Fitting a nanobody to a charged helical surface of a PTS IIA protein

The chemical problem at this site is how to grip a surface crowded with charge. The target is a phosphotransferase system (PTS) IIA component from Lactobacillales, and the face in question consists of helices and a short loop rich in glutamate and lysine, with a few aromatic and aliphatic side chains among them. A binder must displace water from these polar groups and offer something in return. All structures and outcomes here are computed, and none has been tested by experiment.

The target sequence: MDGLELTAFNIISTVGTAKSKVMESMDYARKGKFKEAEQLINEANESLRAGEKEHFTVITQEAKEKNVELTLLFMHAEDQLMTTVVLRDVANELLEMNKNFYELKNLVEELAGK

The starting nanobody: QVQLQESGGGLVQAGGSLRLSCAASGRGSSLFLVGWFRQAPGKEREFVAAIGWSLGRTKYVDSVKGRFTISRDNSKNTVYLEMNSLKPEDTAVYYCGATYNGVKFRDLLNNAEYWGQGTQVTVSS

The predicted pose of the binder on its target:
């Protein structure tokens, strides 16, 4: 199953790119750079769609031919995809929470004379 | 990109009222701060009022407090400035300015990423 192993590696690579961008976006969000954070999340979404497309190809092959052998590598690729999708969704929620935090922080600083 | 369009300016007698609108078009979600500024002839642009998009916190310059009300309608991506008890010294071109990033109200003038074209408000005595 050289094709399945290559597909698993492509998913892991594509998802790794997305995960890196999601992590960077959360750093920008903490710093109040929300435009940059949103752009990185959008870029991560593009990479995730590429990984999801590779994953769908394997699902379709299994549905048609029943010849896909589950390997530890492919199961790892799947769990990396799923966990990174969740991480992206959490990063979106954290972006909104950071916007609320900055507006509140600015109010607190004003009240304290800063 | 976000584009800002002011409207609602005009000529009004002292003691009158006007309502300005600042409509945001393009990618209109997730603005952080939107503010109104004004510039009289021969003077620098000055802060009038601002509103936070997330929590709706407002801030006003002292000279308009109690007379002007800033509000927002997130469904229309529009910010309003309700101006009551207008005085001749309120005569200016009114601009809206906005930013996506987490800046303080006092820093908005120097950090606004997007500006409208302005709308003239003239208050006769």
């Amino acid at each position: 199953m050289d094709g399945l192993e290559l597909t698993a590696f492509n998913i892991i690579s594509t998802v790794g790119t997305a995960k890196s961008k999601v992590m960077e976006s959360m750093d920008y969000a903490r710093k109040g750079k929300f435009k940059e954070a949103e752009q990185l999340i959008n870029e991560a979404n593009e990479s995730l769609r590429a990984g999801e497309k590779e994953h769908f190809t394997v699902i379709t092959q299994e549905a048609k031919e029943k010849n896909v052998e589950l390997t530890l590598l492919f199961m790892h690729a799947e769990d990396q995809l799923m966990t990174t999708v969740v991480l992206r969704d959490v990063a979106n929620e954290l972006l909104e929470m950071n916007k609320n935090f900055y507006e509140l922080k600015n109010l607190v600083e004003e009240l304290a004379g800063k | 990109q976000v584009q800002l369009q002011e409207s609602g300016g005009g000529l009004v007698q002292a003691g009158g009222s006007l309502r300005l609108s600042c409509a945001a078009s393009g990618r209109g979600s997730s603005l952080f701060l939107v503010g109104w500024f004004r510039q009289a002839p021969g003077k620098e642009r000055e802060f009038v009022a601002a509103i936070g998009w997330s929590l709706g916190r407002t801030k006003y310059v002292d000279s308009v407090k109690g007379r002007f009300t800033i509000s927002r309608d997130n469904s229309k991506n529009t910010v309003y400035l309700e101006m009551n008890s207008l005085k001749p010294e309120d005569t200016a071109v009114y601009y809206c300015g906005a930013t996506y990033n987490g800046v303080k109200f006092r820093d908005l003038l120097n950090n606004a990423e997007y500006w409208g074209q302005g709308t003239q408000v003239t208050v006769s005595s």

Numbering runs sequentially along each chain and follows no antibody scheme. In the starting model, the binder's CDR1 lays F32 against target F34, K99, Y102 and E103. The backbone of CDR2 hydrogen bonds to target E103, while CDR3 runs from the target's G32–K35 stretch across to N106 and E109. Mutations are always in the binder, and each mutant is compared with the parent, the best design so far.

The first mutant combines F32D, K59R and G102V, and predicted binding is greatly reduced. No reliable pose emerges. Aspartate replaces the CDR1 ring with a negative charge near target E103, and valine crowds a CDR3 glycine whose backbone bonds to that of target G32. Either could be costly. K59 in CDR2 only grazes target E110, but the three effects cannot be separated.

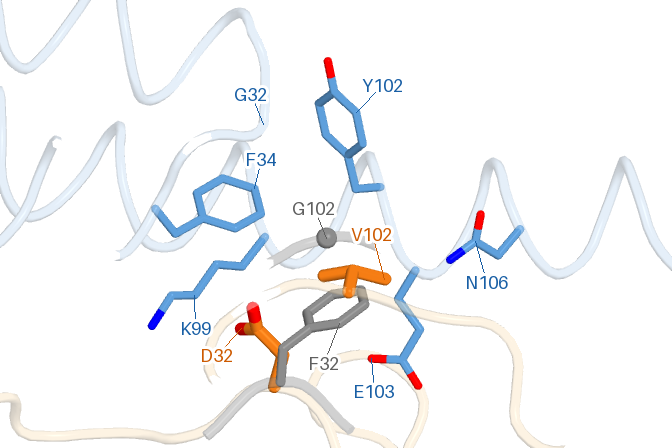
F32D and G102V near target G32, F34, Y102 and E103, with old side chains in gray, new ones in orange and target residues in blue. Only one of the repeated predictions is pictured each time, with dashes for its possible hydrogen bonds; the text goes by what most predictions agree on, which may be fewer bonds.

R27P, in CDR1, leaves predicted binding about unchanged. The arginine forms a salt bridge with target E38, whereas proline makes no lasting contact. This ion pair appears dispensable, perhaps because water solvates both partners nearly as well. The parent stays.

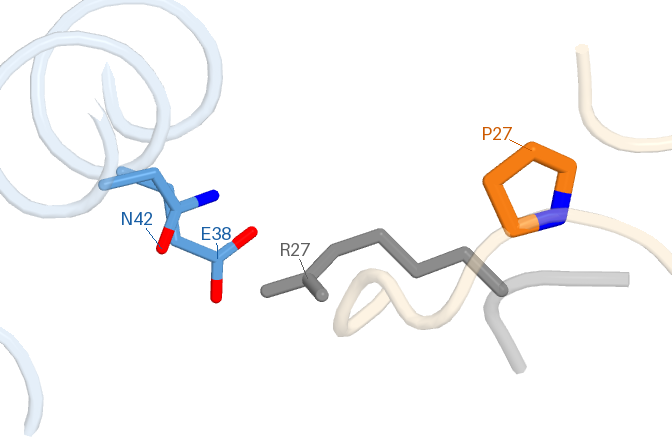
R27P beside target E38 and N42.

With G52I, K59I and N101Y together, the mutant comes out far behind in the prediction. Its placement on the target is uncertain. In the parent, CDR2 residues G52 and K59 merely brush target E103 and E110, but N101 in CDR3 rests on target K33 and hydrogen bonds to the backbone of F34 and K35. Tyrosine is unlikely to reproduce those short-range bonds, though either isoleucine may also contribute.

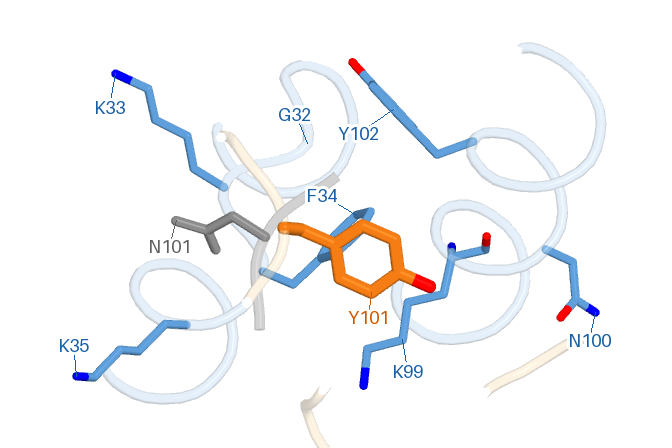
N101Y, overlaid on the parent's pose, with target G32, K33, F34 and K35.

Combining F32S, S54D and G102D is predicted to weaken binding sharply. The model again fails to settle on a pose. The mutant loses the CDR1 ring, gives the CDR3 glycine a side chain, and replaces S54, a CDR2 hydrogen-bond partner of target N100, with an acid. Added negative charge plausibly suits this glutamate-rich face poorly, but no single mutation can be blamed.

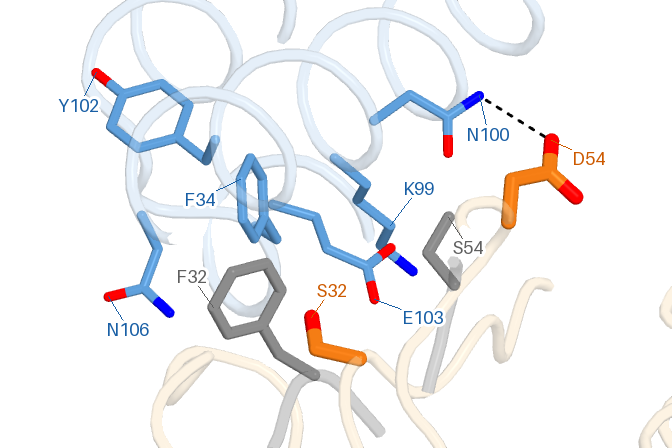
F32S and S54D with target F34, K99, N100, Y102 and E103.

K104R, in CDR3, is predicted to strengthen binding. Arginine keeps the lysine's salt bridge with target E109 and also lies against that residue, while neighboring binder F105 gains contact with target N106. The broad guanidinium group may seat this end of the loop more snugly. This mutant becomes the parent.

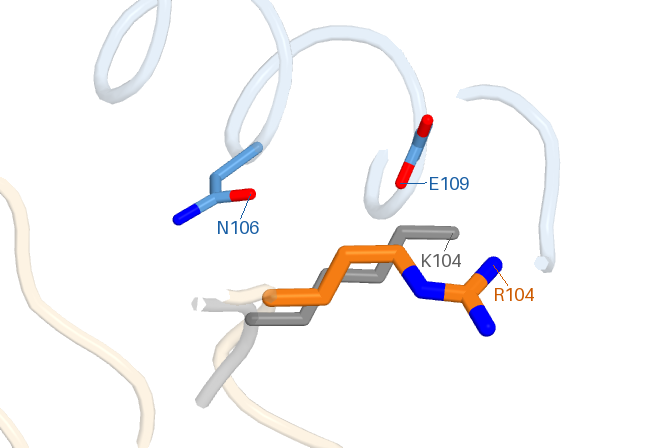
K104R next to target N106 and E109.

L55F, in CDR2, comes out behind in the prediction. Like leucine, phenylalanine sits against target N100 and E103 and bonds to E103 through its backbone. The losses lie elsewhere, as binder K59 leaves target E110 and binder F105 leaves target N106. In this setting the ring may shift the whole binder a little, and the mutation is not kept.

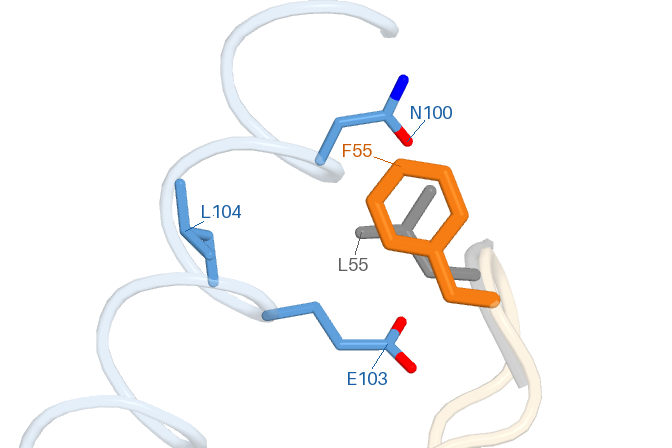
L55F among target N100, E103 and L104.

For S54R alone, predicted binding is greatly reduced. The serine hydrogen bonds to target N100 and, through its backbone, to E103, but the arginine mutant has no dependable pose. A long cation near target K99 may be hard to accommodate in this parent, although there are no contacts to confirm that.

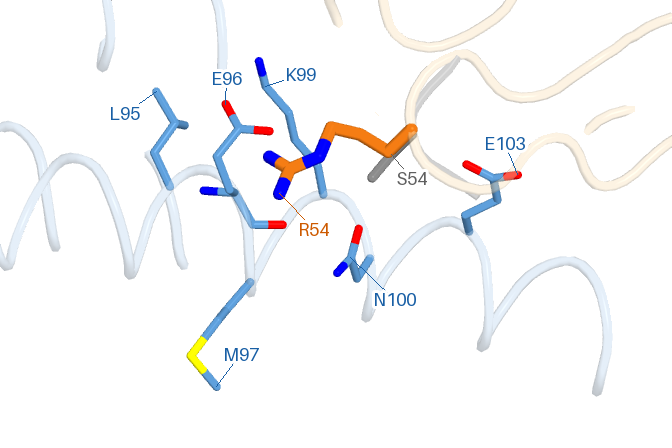
S54R, overlaid on the parent's pose, with target E96, K99, N100 and E103.

The next mutant joins S54R, L55F and Y100E, and predicted binding is improved. R54 retains the serine's hydrogen bonds, lies along target K99 and N100, and reaches a salt bridge with target E96, which may offset the nearby positive charge of K99. F55 makes the same contacts as leucine. In CDR3, E100 rests on target K35 as tyrosine does, despite the like charge of target E38 close by. Binder S30 loses a hydrogen bond to target E38, and binder R57 loses its hold on target E103.

All three mutations pass into the new parent. Two of them are unfavorable alone, so their effects evidently depend on context. Y100E is not tried by itself, and the contacts do not reveal whether it, or the pairing of R54 with F55, makes the difference.

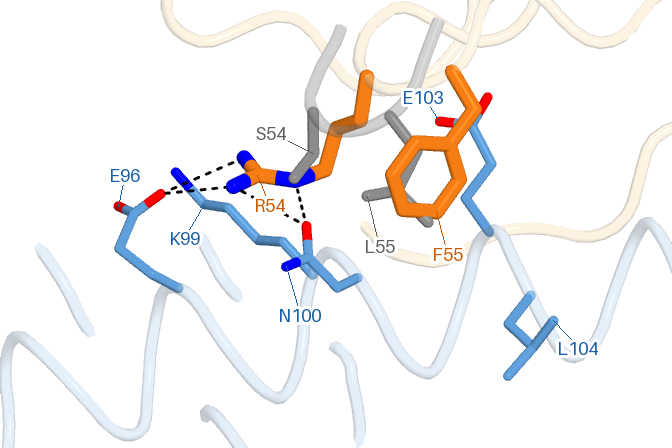
S54R and L55F with target E96, K99, N100, E103 and L104.

N101K is predicted to weaken binding greatly. The asparagine's hydrogen bonds to the backbone of target F34 and K35 disappear, along with its contact with K33, and lysine only skims target G32 and E36. Binder G56 and F105 also lose contacts with target E103 and N106. This single mutation suggests that a short amide matched to the target backbone is an anchor, one that a long cation between target lysines cannot replace.

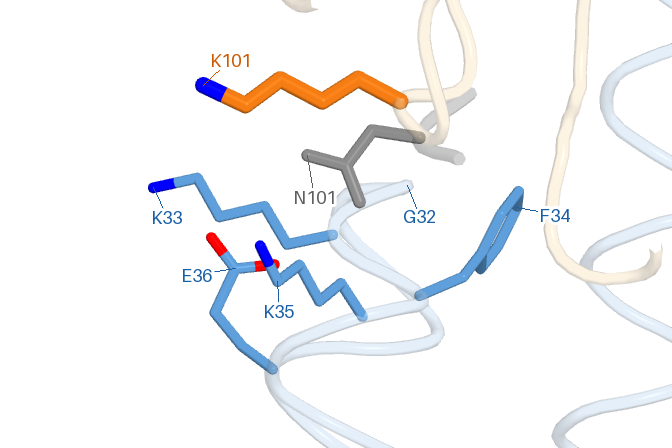
N101K beside target G32, K33, F34, K35 and E36.

With R104N, predicted binding is essentially unchanged. Arginine lies against target E109 in this parent, while asparagine hydrogen bonds to both N106 and E109 and nestles against N106. These gains may balance the loss of the binder's G56 bond to target E103 and F105 contact with N106. Positive charge does not seem essential here, but the parent keeps R104.

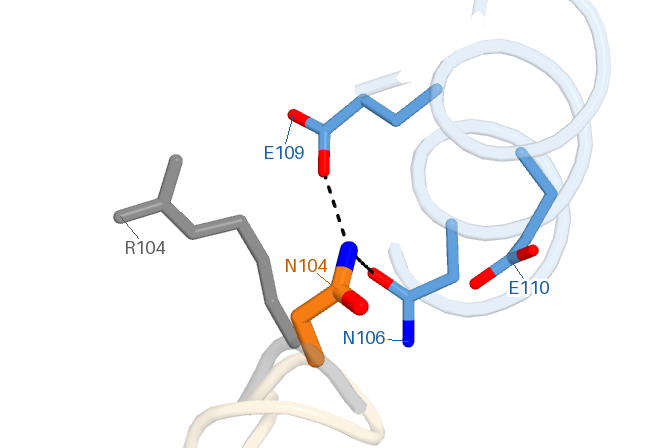
R104N near target N106, E109 and E110.

R57V, in CDR2, comes out ahead in the prediction. The parent's arginine contacts only target L107. Valine touches both L107 and E103 and restores this position's backbone hydrogen bond to E103, and binder W53 gains such a bond too. A shorter side chain probably lets the loop settle closer around the glutamate. V57 is carried forward.

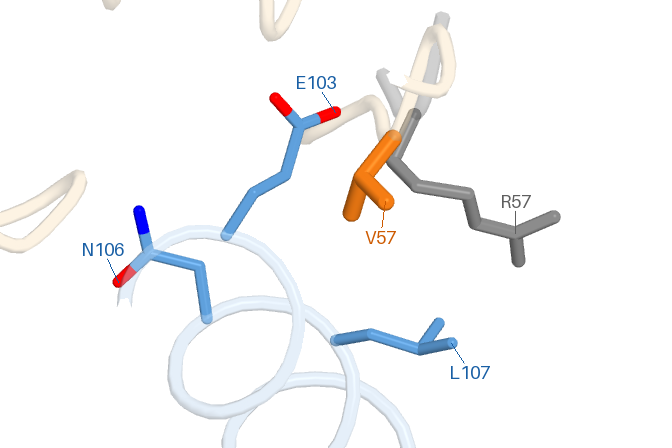
R57V with target E103, N106 and L107.

E113Q, in CDR3, has little effect on predicted binding. The salt bridge with target K35 fades to a glancing contact, while binder N101 gains a hydrogen bond to target E36. The ion pair is either weak or compensated, and the parent is retained.

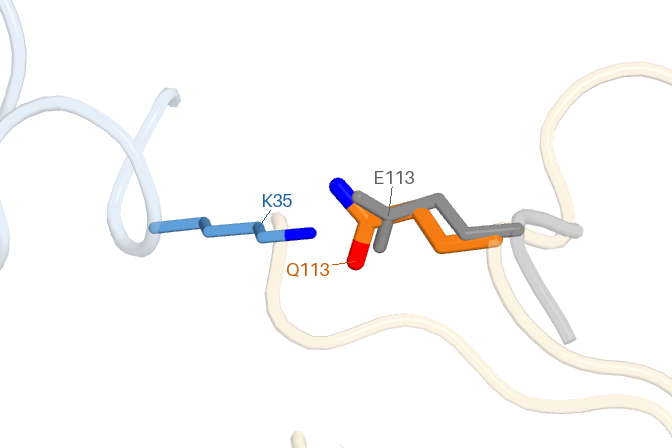
E113Q beside target K35.

Predicted binding is also about unchanged by A112V. Neither alanine nor valine at this CDR3 position stays in touch with the target, so the extra bulk has nothing to engage. It is not kept.

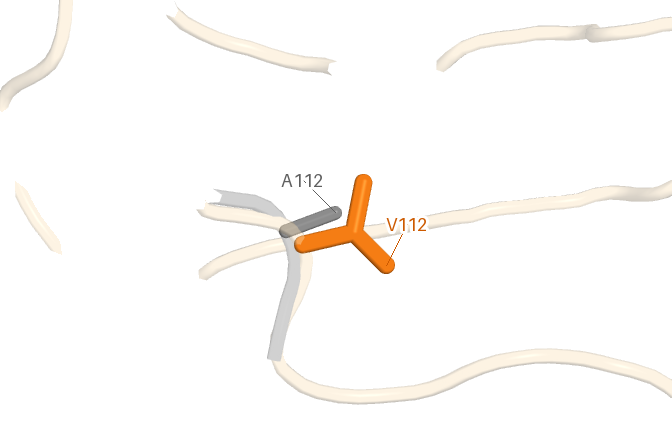
A112V, with no target residue close enough to be drawn.

V57D comes out level with the parent in the prediction. Aspartate still contacts target E103 and L107, despite sharing the glutamate's charge, though the backbone bonds from binder positions 56 and 57 to E103 are lost. Binder R54 gains contact with target E103, and F55 with L104. That an acid does about as well suggests compact size matters more here than hydrophobicity. V57 stays.

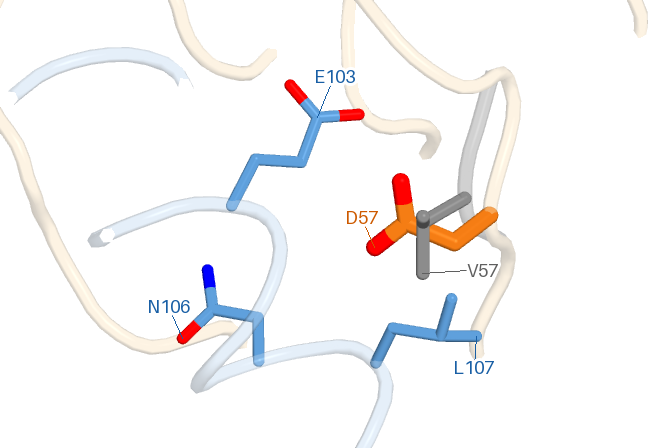
V57D with target E103, N106 and L107.

Together, F32V, G52R and R54Y are predicted to weaken binding substantially. Valine barely reaches the patch where phenylalanine meets target F34, Y102 and E103. R52 presses against target E103 and N106 where glycine leaves space, and Y54 exchanges the salt bridge with target E96 for a hydrogen bond. Binder F55 shifts from target N100 to L104, and G56 and V57 lose their backbone bonds to E103. Lost aromatic contact and a crowded CDR2 are both plausible causes, and neither is isolated.

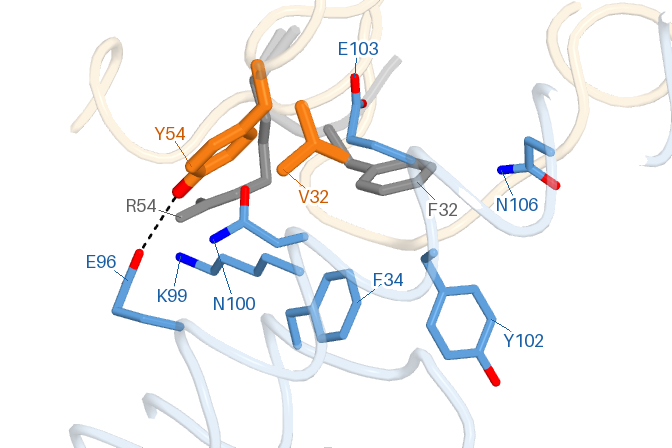
R54Y and F32V with target F34, E96, K99, N100, Y102 and E103.

G56N, in CDR2, leaves predicted binding much as it is. Asparagine preserves the backbone hydrogen bond to target E103, and binder R54 trades packing against target N100 for packing against E103. The position seems to work through its main chain, and the parent stands.

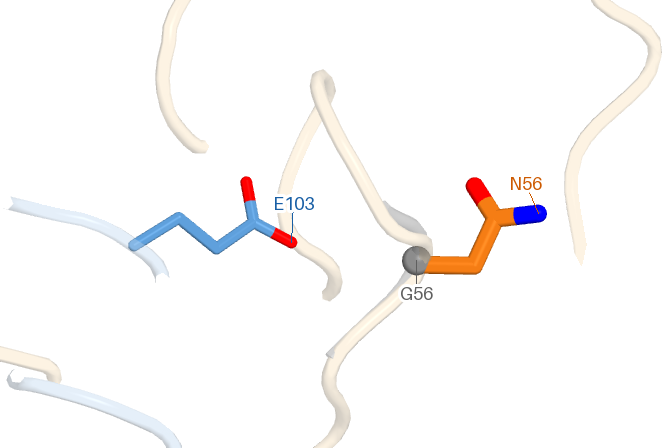
G56N beside target E103.

The best design overall is the R57V mutant, which also carries S54R, L55F, Y100E and K104R. Its predicted binding is greatly improved over the start, and its interface is modelled with confidence.

Its sequence: QVQLQESGGGLVQAGGSLRLSCAASGRGSSLFLVGWFRQAPGKEREFVAAIGWRFGVTKYVDSVKGRFTISRDNSKNTVYLEMNSLKPEDTAVYYCGATENGVRFRDLLNNAEYWGQGTQVTVSS

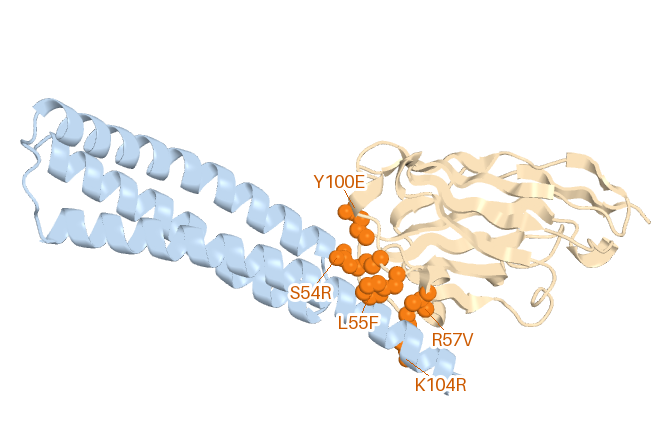
The final complex, with the target in pale blue, the binder in pale orange and side chains that differ from the start as orange spheres.

For this target, the predictions favor a CDR2 whose backbone, from binder positions 53 to 57, wraps around target E103, with a compact residue at 57 beside target L107. They favor asparagine at binder 101 to meet the backbone of target F34 and K35, and arginine or asparagine at 104 facing target E109. Arginine at binder 54 reaches target E96, but is favored only in the company of F55 and E100. The binder's aromatic F32 and its glycines at 52 and 102 are prudent to keep, since every mutant replacing them fares badly, though always alongside other mutations.

The predictions argue against lysine at binder 101, and against introducing R54 or F55 alone. The salt bridges to target E38 and K35 can each be given up at little predicted cost, so backbone hydrogen bonds and close fit appear a better guide on this charged surface than pairing every charge.